User: The target is a response regulatory domain-containing protein from Brevundimonas, possibly a single domain of it, and the binder is a 70-residue minibinder.

Target: MLILHVDDDEGIRALTELAFSLGGHGTVRSAASGAEAISVLESGTRPDVILLDVMMPELDGPGVLAQIRTLADHGETPVIFMTAQTQDHELNRLVALGSIGVIIKPFDPLTLAERVRGMLGDSPP

Starting binder: SEEEDREAVRELWELYWRLRERGFGDEELVEEARRYIRELRGMPVSDEIRKFADLLENMIEEGEREARRR

Where do they meet?

Expert: The site combines a helical face of the target, including E10, G11, A14, L15 and L18, with loop residues D9, L22 and K105 through L110. Binder helix 1 spans both parts with V9, W13, Y16 and W17, while its R10 and R20 form salt bridges with target D108 and D9. Binder helix 3 lays I49, F52, L55 and M59 along the target helix.

All structures and outcomes here are predicted by a model, and none is measured. Each variant is built on and compared with the current lead, the best design so far.

User: What does R6E/E14R/M59K do to the starting binder?

Expert: It outperforms the start in silico and becomes the current lead. Binder position 6 rests on target L110 with either charge, and position 14 has no lasting contact. K59 only grazes target E10, where methionine packed, though a positive charge may suit that acidic neighbour. Binder Y16 also gains a hydrogen bond to the backbone of target G11. No single replacement can take the credit.

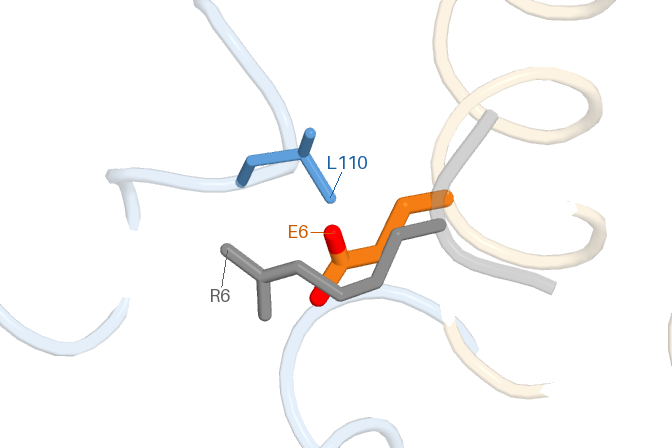
Binder replacement R6E beside target L110, with the old side chain in gray, the new one in orange and target residues in blue. Dashes in these pictures mark polar contacts in a single prediction; some don't hold up in repeat predictions, and the text doesn't count them.

User: And K59Q?

Expert: Predicted affinity decreases, so K59 stays. Lysine brushes target E10, and glutamine brushes E10 and G11. With so little contact either way, the loss may reflect weaker attraction to the glutamate once the positive charge is gone.

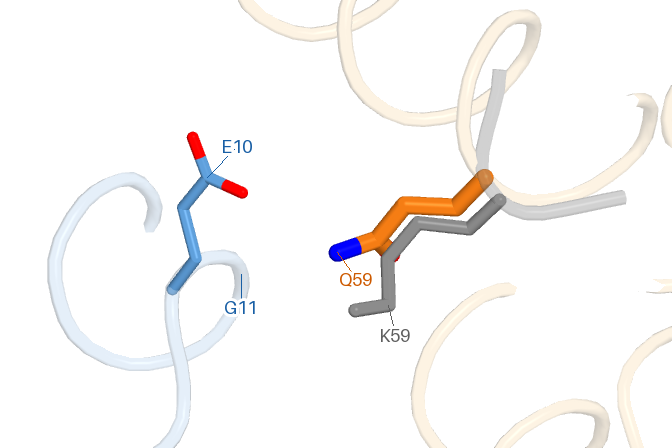
Binder replacement K59Q near target E10 and G11.

User: How does E48H/F52L/K59M fare?

Expert: The modelled interface deteriorates sharply. Binder H48 lies on target L18 as glutamate did. L52 keeps target A14, L15 and L18 but no longer reaches G11, which M59 now touches, and binder W13 loses target P106. Giving up both the aromatic ring and the lysine's charge may contribute.

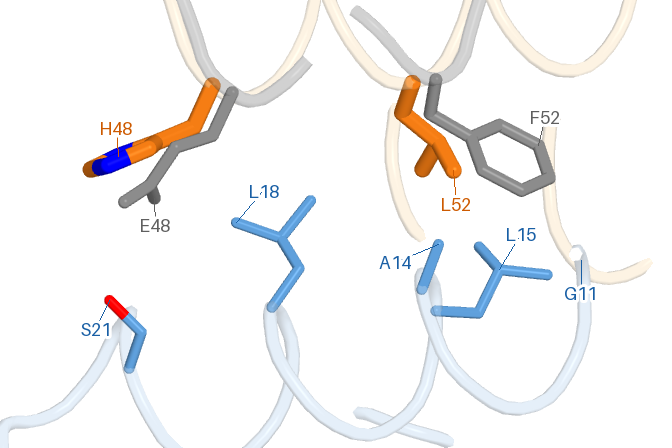
Binder replacements F52L and E48H with target G11, A14, L15, L18 and S21.

User: What about R10A/E48F/F52H?

Expert: It underperforms badly in silico, and the binder cannot be placed reliably, so there are no new contacts to read. The replaced binder residues all lay on hydrophobic surface: R10 on target L110, E48 on L18, and F52 across G11, A14, L15 and L18. Their separate costs are unknown.

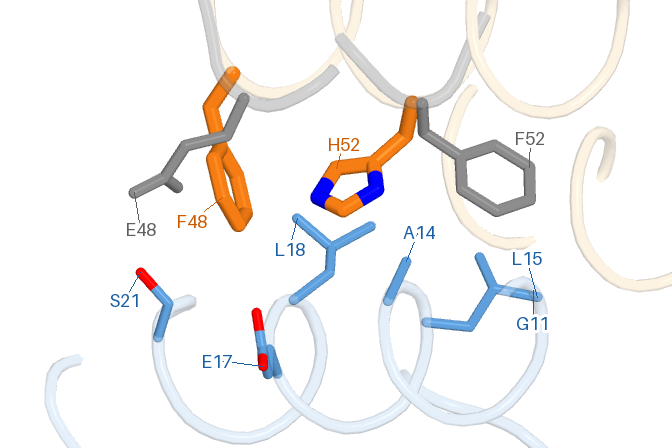
Binder replacements F52H and E48F with target G11, A14, L15, E17, L18 and S21.

User: What does F52L do alone?

Expert: It is predicted to bind more weakly. Leucine again misses target G11. Glycine has no side chain, so it leaves a flat patch that a ring probably covers better. Binder L56 moves onto G11, but Y16 loses its hydrogen bond there, and binder W13 and W17 lose target P106 and I12, respectively.

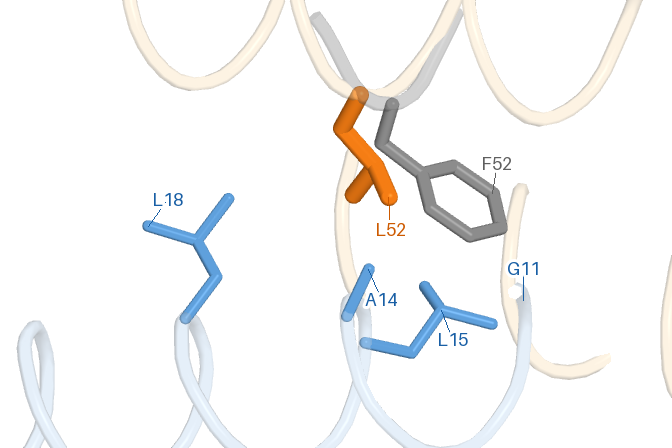
Binder replacement F52L with target G11, A14, L15 and L18.

User: And F52Y?

Expert: The modelled interface improves, making this the current lead. The ring still covers target G11, A14 and L15, although contact with L18 drops away, and the added hydroxyl can hydrogen-bond to the G11 backbone. Binder R10 also gains target P109, and W17 gains target A84. Tyrosine seems to suit a flat patch with accessible backbone by offering both packing and a polar anchor.

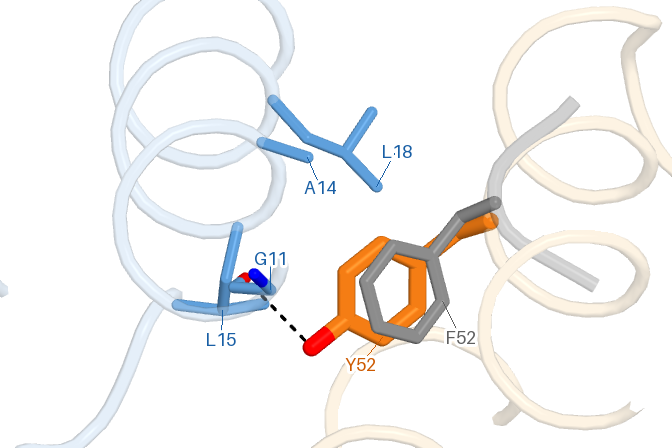
Binder replacement F52Y with target G11, A14, L15 and L18.

User: What happens with N58R?

Expert: Predicted affinity is essentially unchanged, and N58 stays. The asparagine has no persistent contact, whereas arginine forms a salt bridge with target E10. An exposed charge pair competes with water, which may be why it adds so little.

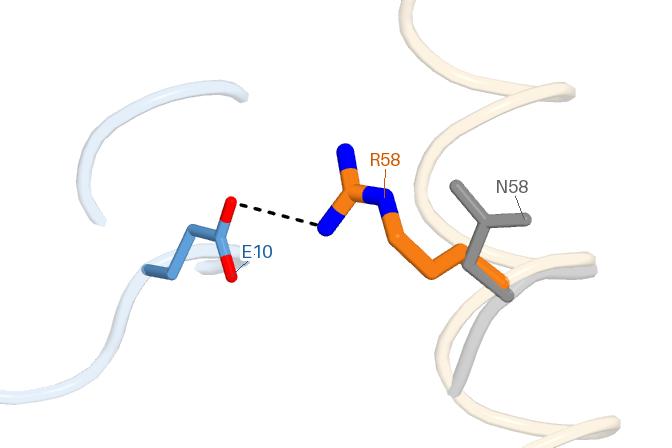
Binder replacement N58R near target E10.

User: How about V9L?

Expert: This replacement is expected to hurt and is not kept. Binder V9 sits among target L18, L22, P109 and L110. The longer leucine reaches L15 but gives up L110, while binder E48 settles back onto target L18. That exchange of hydrophobic contacts does not clearly explain the decline.

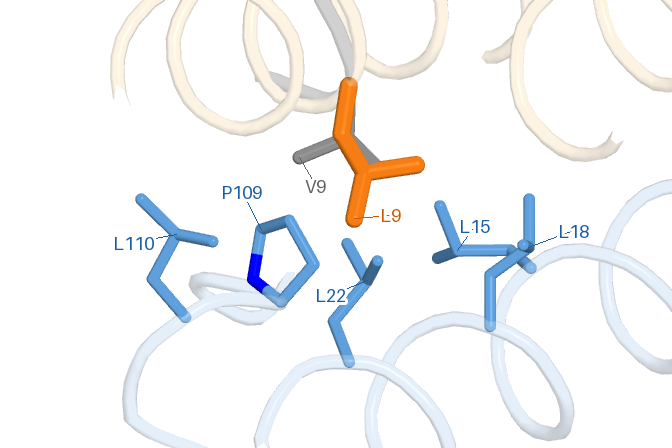
Binder replacement V9L with target L15, L18, L22, P109 and L110.

User: And V9L/D54S/N58R?

Expert: It performs about level with the current lead in silico and does not displace it. Binder L9 makes the same trade of target L110 for L15. Position 54 stays out of contact, and R58 only skims target E10. The added replacements apparently offset the leucine's cost, though the contacts do not show how.

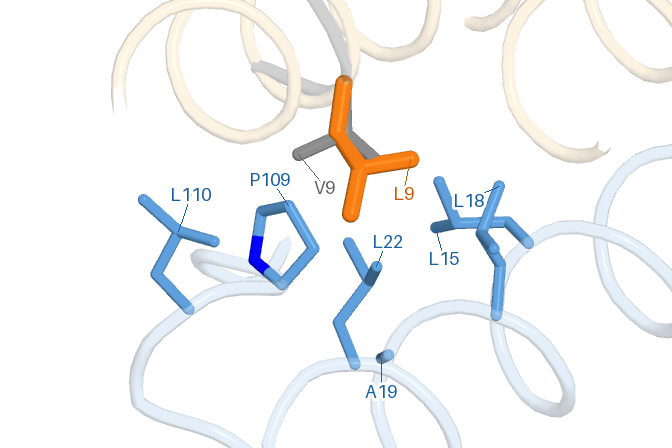
Binder replacement V9L with target L15, L18, A19, L22, P109 and L110.

User: What comes of D5N/E48L/Y52H?

Expert: Predicted affinity decreases steeply. Binder position 5 remains marginal at target L22, and L48 packs against target L18. H52 touches target A14, L15 and L18 but loses both packing and hydrogen bonding at G11, perhaps because histidine is shorter than tyrosine. Binder R10 also loses its salt bridge with target D108. Either loss could contribute.

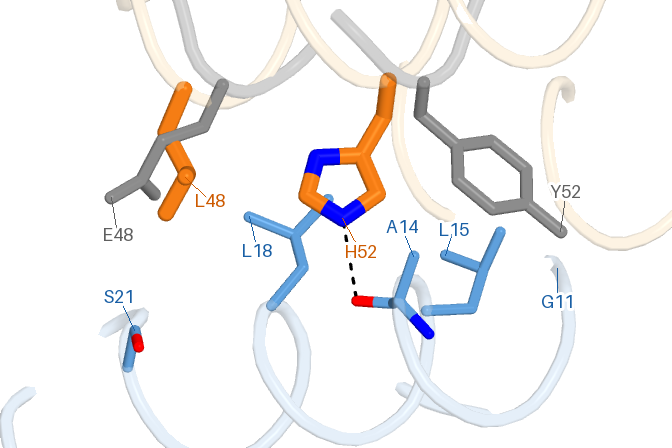
Binder replacements Y52H and E48L with target G11, A14, L15, L18 and S21.

User: What about D5N/E6K/L55F?

Expert: This variant is predicted to bind much more weakly. Binder N5 sits closer to target L22, K6 still lies on target L110, and F55 covers target E10 and G11 as leucine did. Elsewhere, binder Y16 loses its hydrogen bond to target G11 and W13 loses target P106. The bulkier ring may shift the binder, but the changes in charge could matter too.

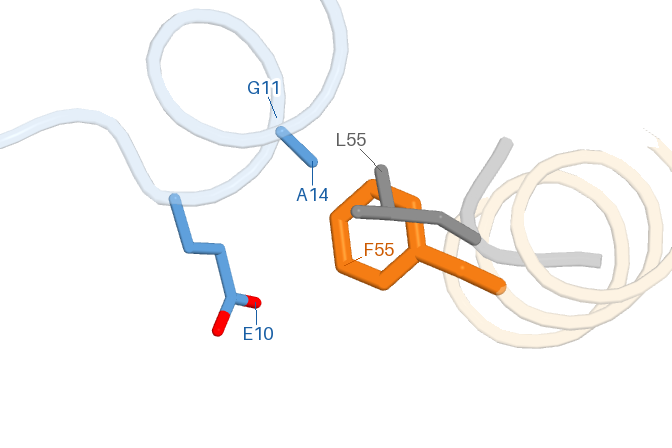
Binder replacement L55F with target E10, G11 and A14.

User: And E2R?

Expert: It is expected to make little difference, so E2 remains. From a loop at the binder's N-terminus, arginine reaches the backbone of target L22 and forms a hydrogen bond that glutamate lacks. A bond from a probably mobile end may be worth little.

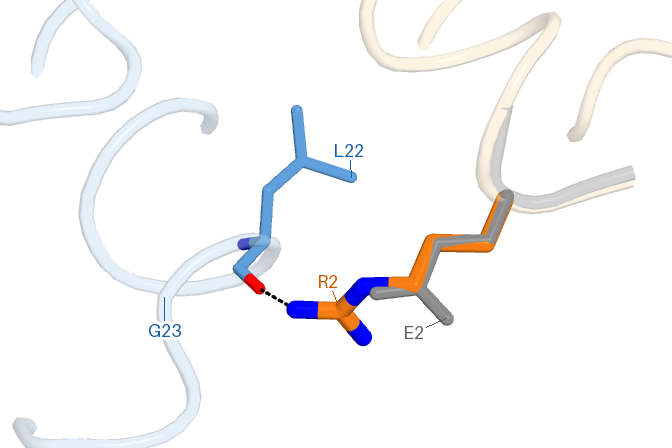
Binder replacement E2R near target L22 and G23.

User: How does Y52W do?

Expert: It falls far below the current lead in silico. Tryptophan keeps the hydrogen bond to the target G11 backbone, covers G11, A14 and L15, and adds L18, while binder R10 slips off target P109. These contacts do not account for so large a drop. The bigger ring may fit the shallow surface less comfortably.

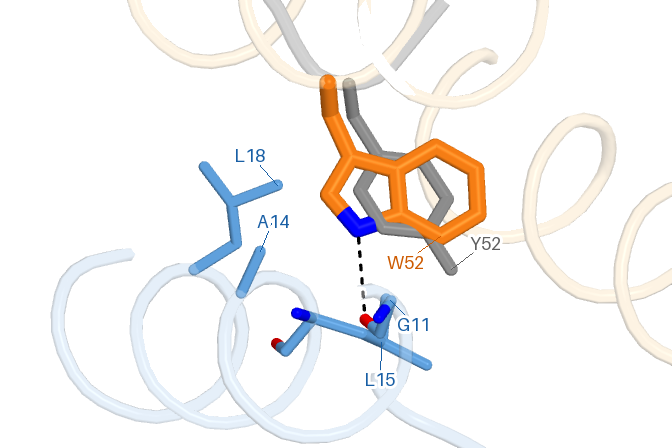
Binder replacement Y52W with target G11, A14, L15 and L18.

User: What does R20I/I49M/L55M do?

Expert: The modelled interface deteriorates substantially. Binder I20 keeps target I12 and removes a positive charge near target K105, but it cannot form arginine's salt bridge with target D9. M49 stays on target L18, while M55 only brushes target E10 and A14, where leucine packed against E10 and G11. Binder Y16 and Y52 both lose their hydrogen bonds to G11, so the damage may be shared across both helices.

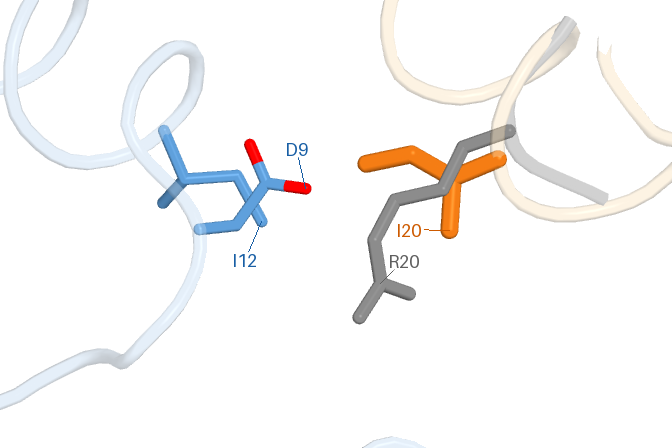
Binder replacement R20I with target D9 and I12.

User: And E48Y/I49V/L55E?

Expert: It underperforms by a wide margin in silico, with no dependable binding arrangement. In the current lead, binder E48 grazes target L18 and S21, I49 rests on L18, and L55 lies on target E10 and G11. A glutamate at 55 could repel E10, and valine offers L18 less surface, but neither effect is isolated.

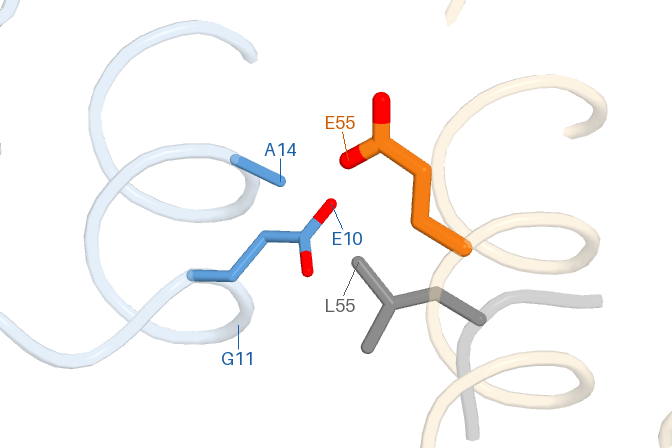
Binder replacement L55E with target E10, G11 and A14.

User: What about E48D/I49R/Y52H?

Expert: The combination is expected to hurt severely, and the model again fails to settle on a placement. Binder position 48 is shortened, a charge replaces the isoleucine against target L18, and the tyrosine that bonds to target G11 is gone. Plausibly, helix 3 no longer matches this largely nonpolar face.

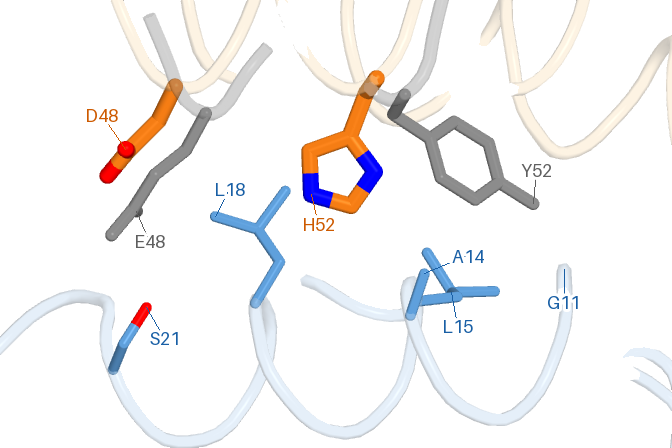
Binder replacements Y52H and E48D with target G11, A14, L15, L18 and S21.

User: How does D5N/E39R/E48P fare?

Expert: Predicted affinity decreases greatly. Binder N5 loses its faint contact with target L22, position 39 on helix 2 stays off the interface, and P48 grazes target L18. Binder R10 also leaves target P109. Such small shifts explain little. Proline might alter the start of helix 3, and the variant also sheds considerable negative charge.

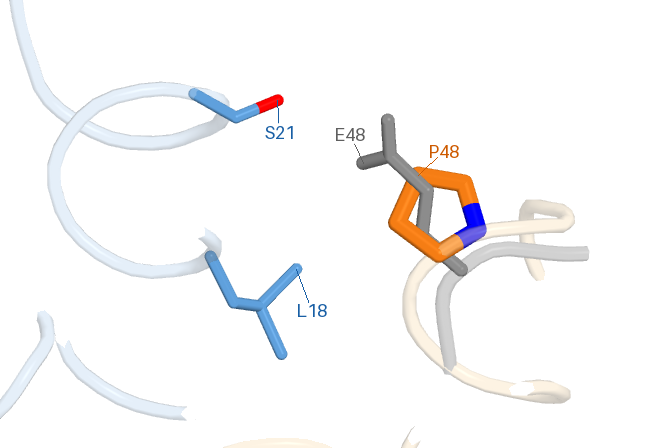
Binder replacement E48P with target L18 and S21.

User: And E7A/V9L/S46L?

Expert: It is predicted to bind more tightly and becomes the current lead. Binder L9 packs against target L15, L18 and P109, giving up valine's contacts with L22 and L110. Loop residue L46 lightly touches target L22, which serine did not, and position 7 remains out of contact. Since V9L alone is expected to hurt, the gain appears to depend on its partners. Alanine may stabilize helix 1, or L46 may cover the edge that position 9 leaves.

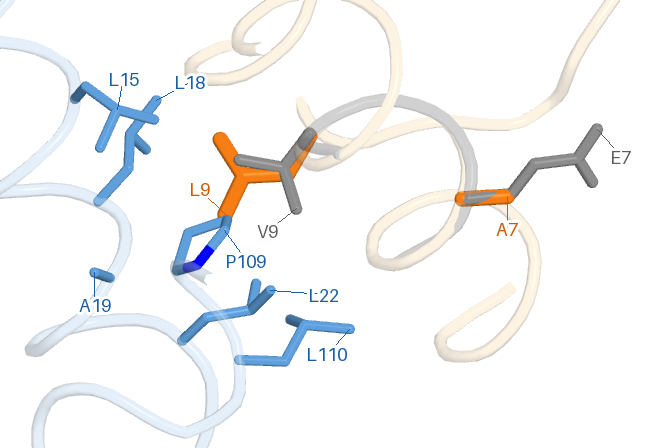
Binder replacements V9L and E7A with target L15, L18, A19, L22, P109 and L110.

User: What happens with W17V?

Expert: The modelled interface deteriorates heavily, so W17 stays. The binder's tryptophan spans target I12, A84, K105 and P106, and valine holds on to none of them. As the only replacement here, it suggests that bridging the target's helix and loops takes a large side chain.

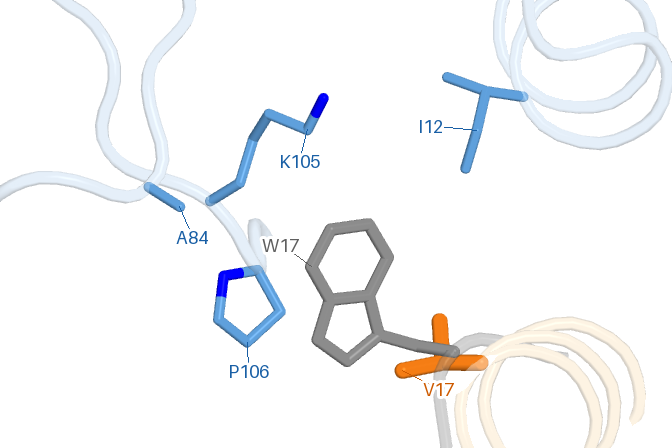
Binder replacement W17V with target I12, A84, K105 and P106.

User: Which design is best overall?

Expert: The one carrying R6E/E7A/V9L/E14R/S46L/F52Y/M59K. It far outperforms the start in silico, and its interface is predicted with confidence.

Final binder: SEEEDEAALRELWRLYWRLRERGFGDEELVEEARRYIRELRGMPVLDEIRKYADLLENKIEEGEREARRR

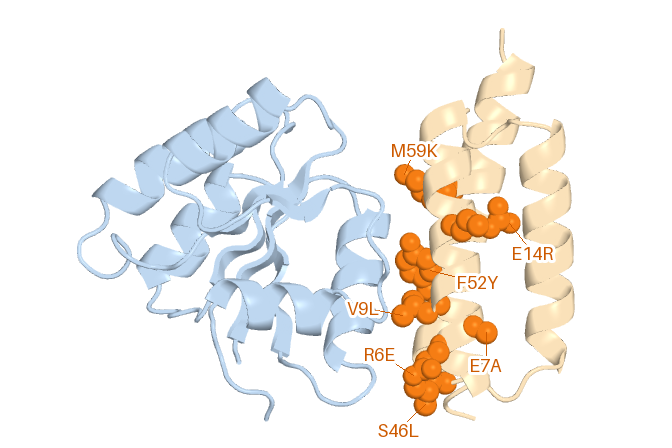
The whole final complex, with the target in pale blue, the binder in pale orange and side chains that differ from the start as orange spheres.

User: What does this target want from a binder?

Expert: The predictions favor aromatic packing anchored by hydrogen bonds to the target's backbone. The clearest evidence is for binder W17, which bridges target I12, A84, K105 and P106, and for Y52, which covers target G11, A14, L15 and L18 and bonds to G11. Tyrosine there beats phenylalanine, while leucine and tryptophan each lose ground.

Binder W13 lies across target I12, L15, P106, F107 and P109 and bonds to the F107 backbone, while Y16 bonds to target D9 and G11. Both look central, though neither is varied. Binder R10 and R20 pair with target D108 and D9, and lysine is preferred to glutamine at position 59, near target E10. Moderate aliphatic side chains suit binder positions 9, 49 and 55, with leucine at 9 favored only alongside E7A/S46L.

The models argue against shrinking W17 to valine or replacing Y52. Histidine at 52, charges at 49 or 55, and replacements of R10, R20 or E48 appear only in poorly performing combinations, so they call for caution without individual blame. Extra polar contacts at the rim, from binder positions 2 or 58, bring no clear predicted gain.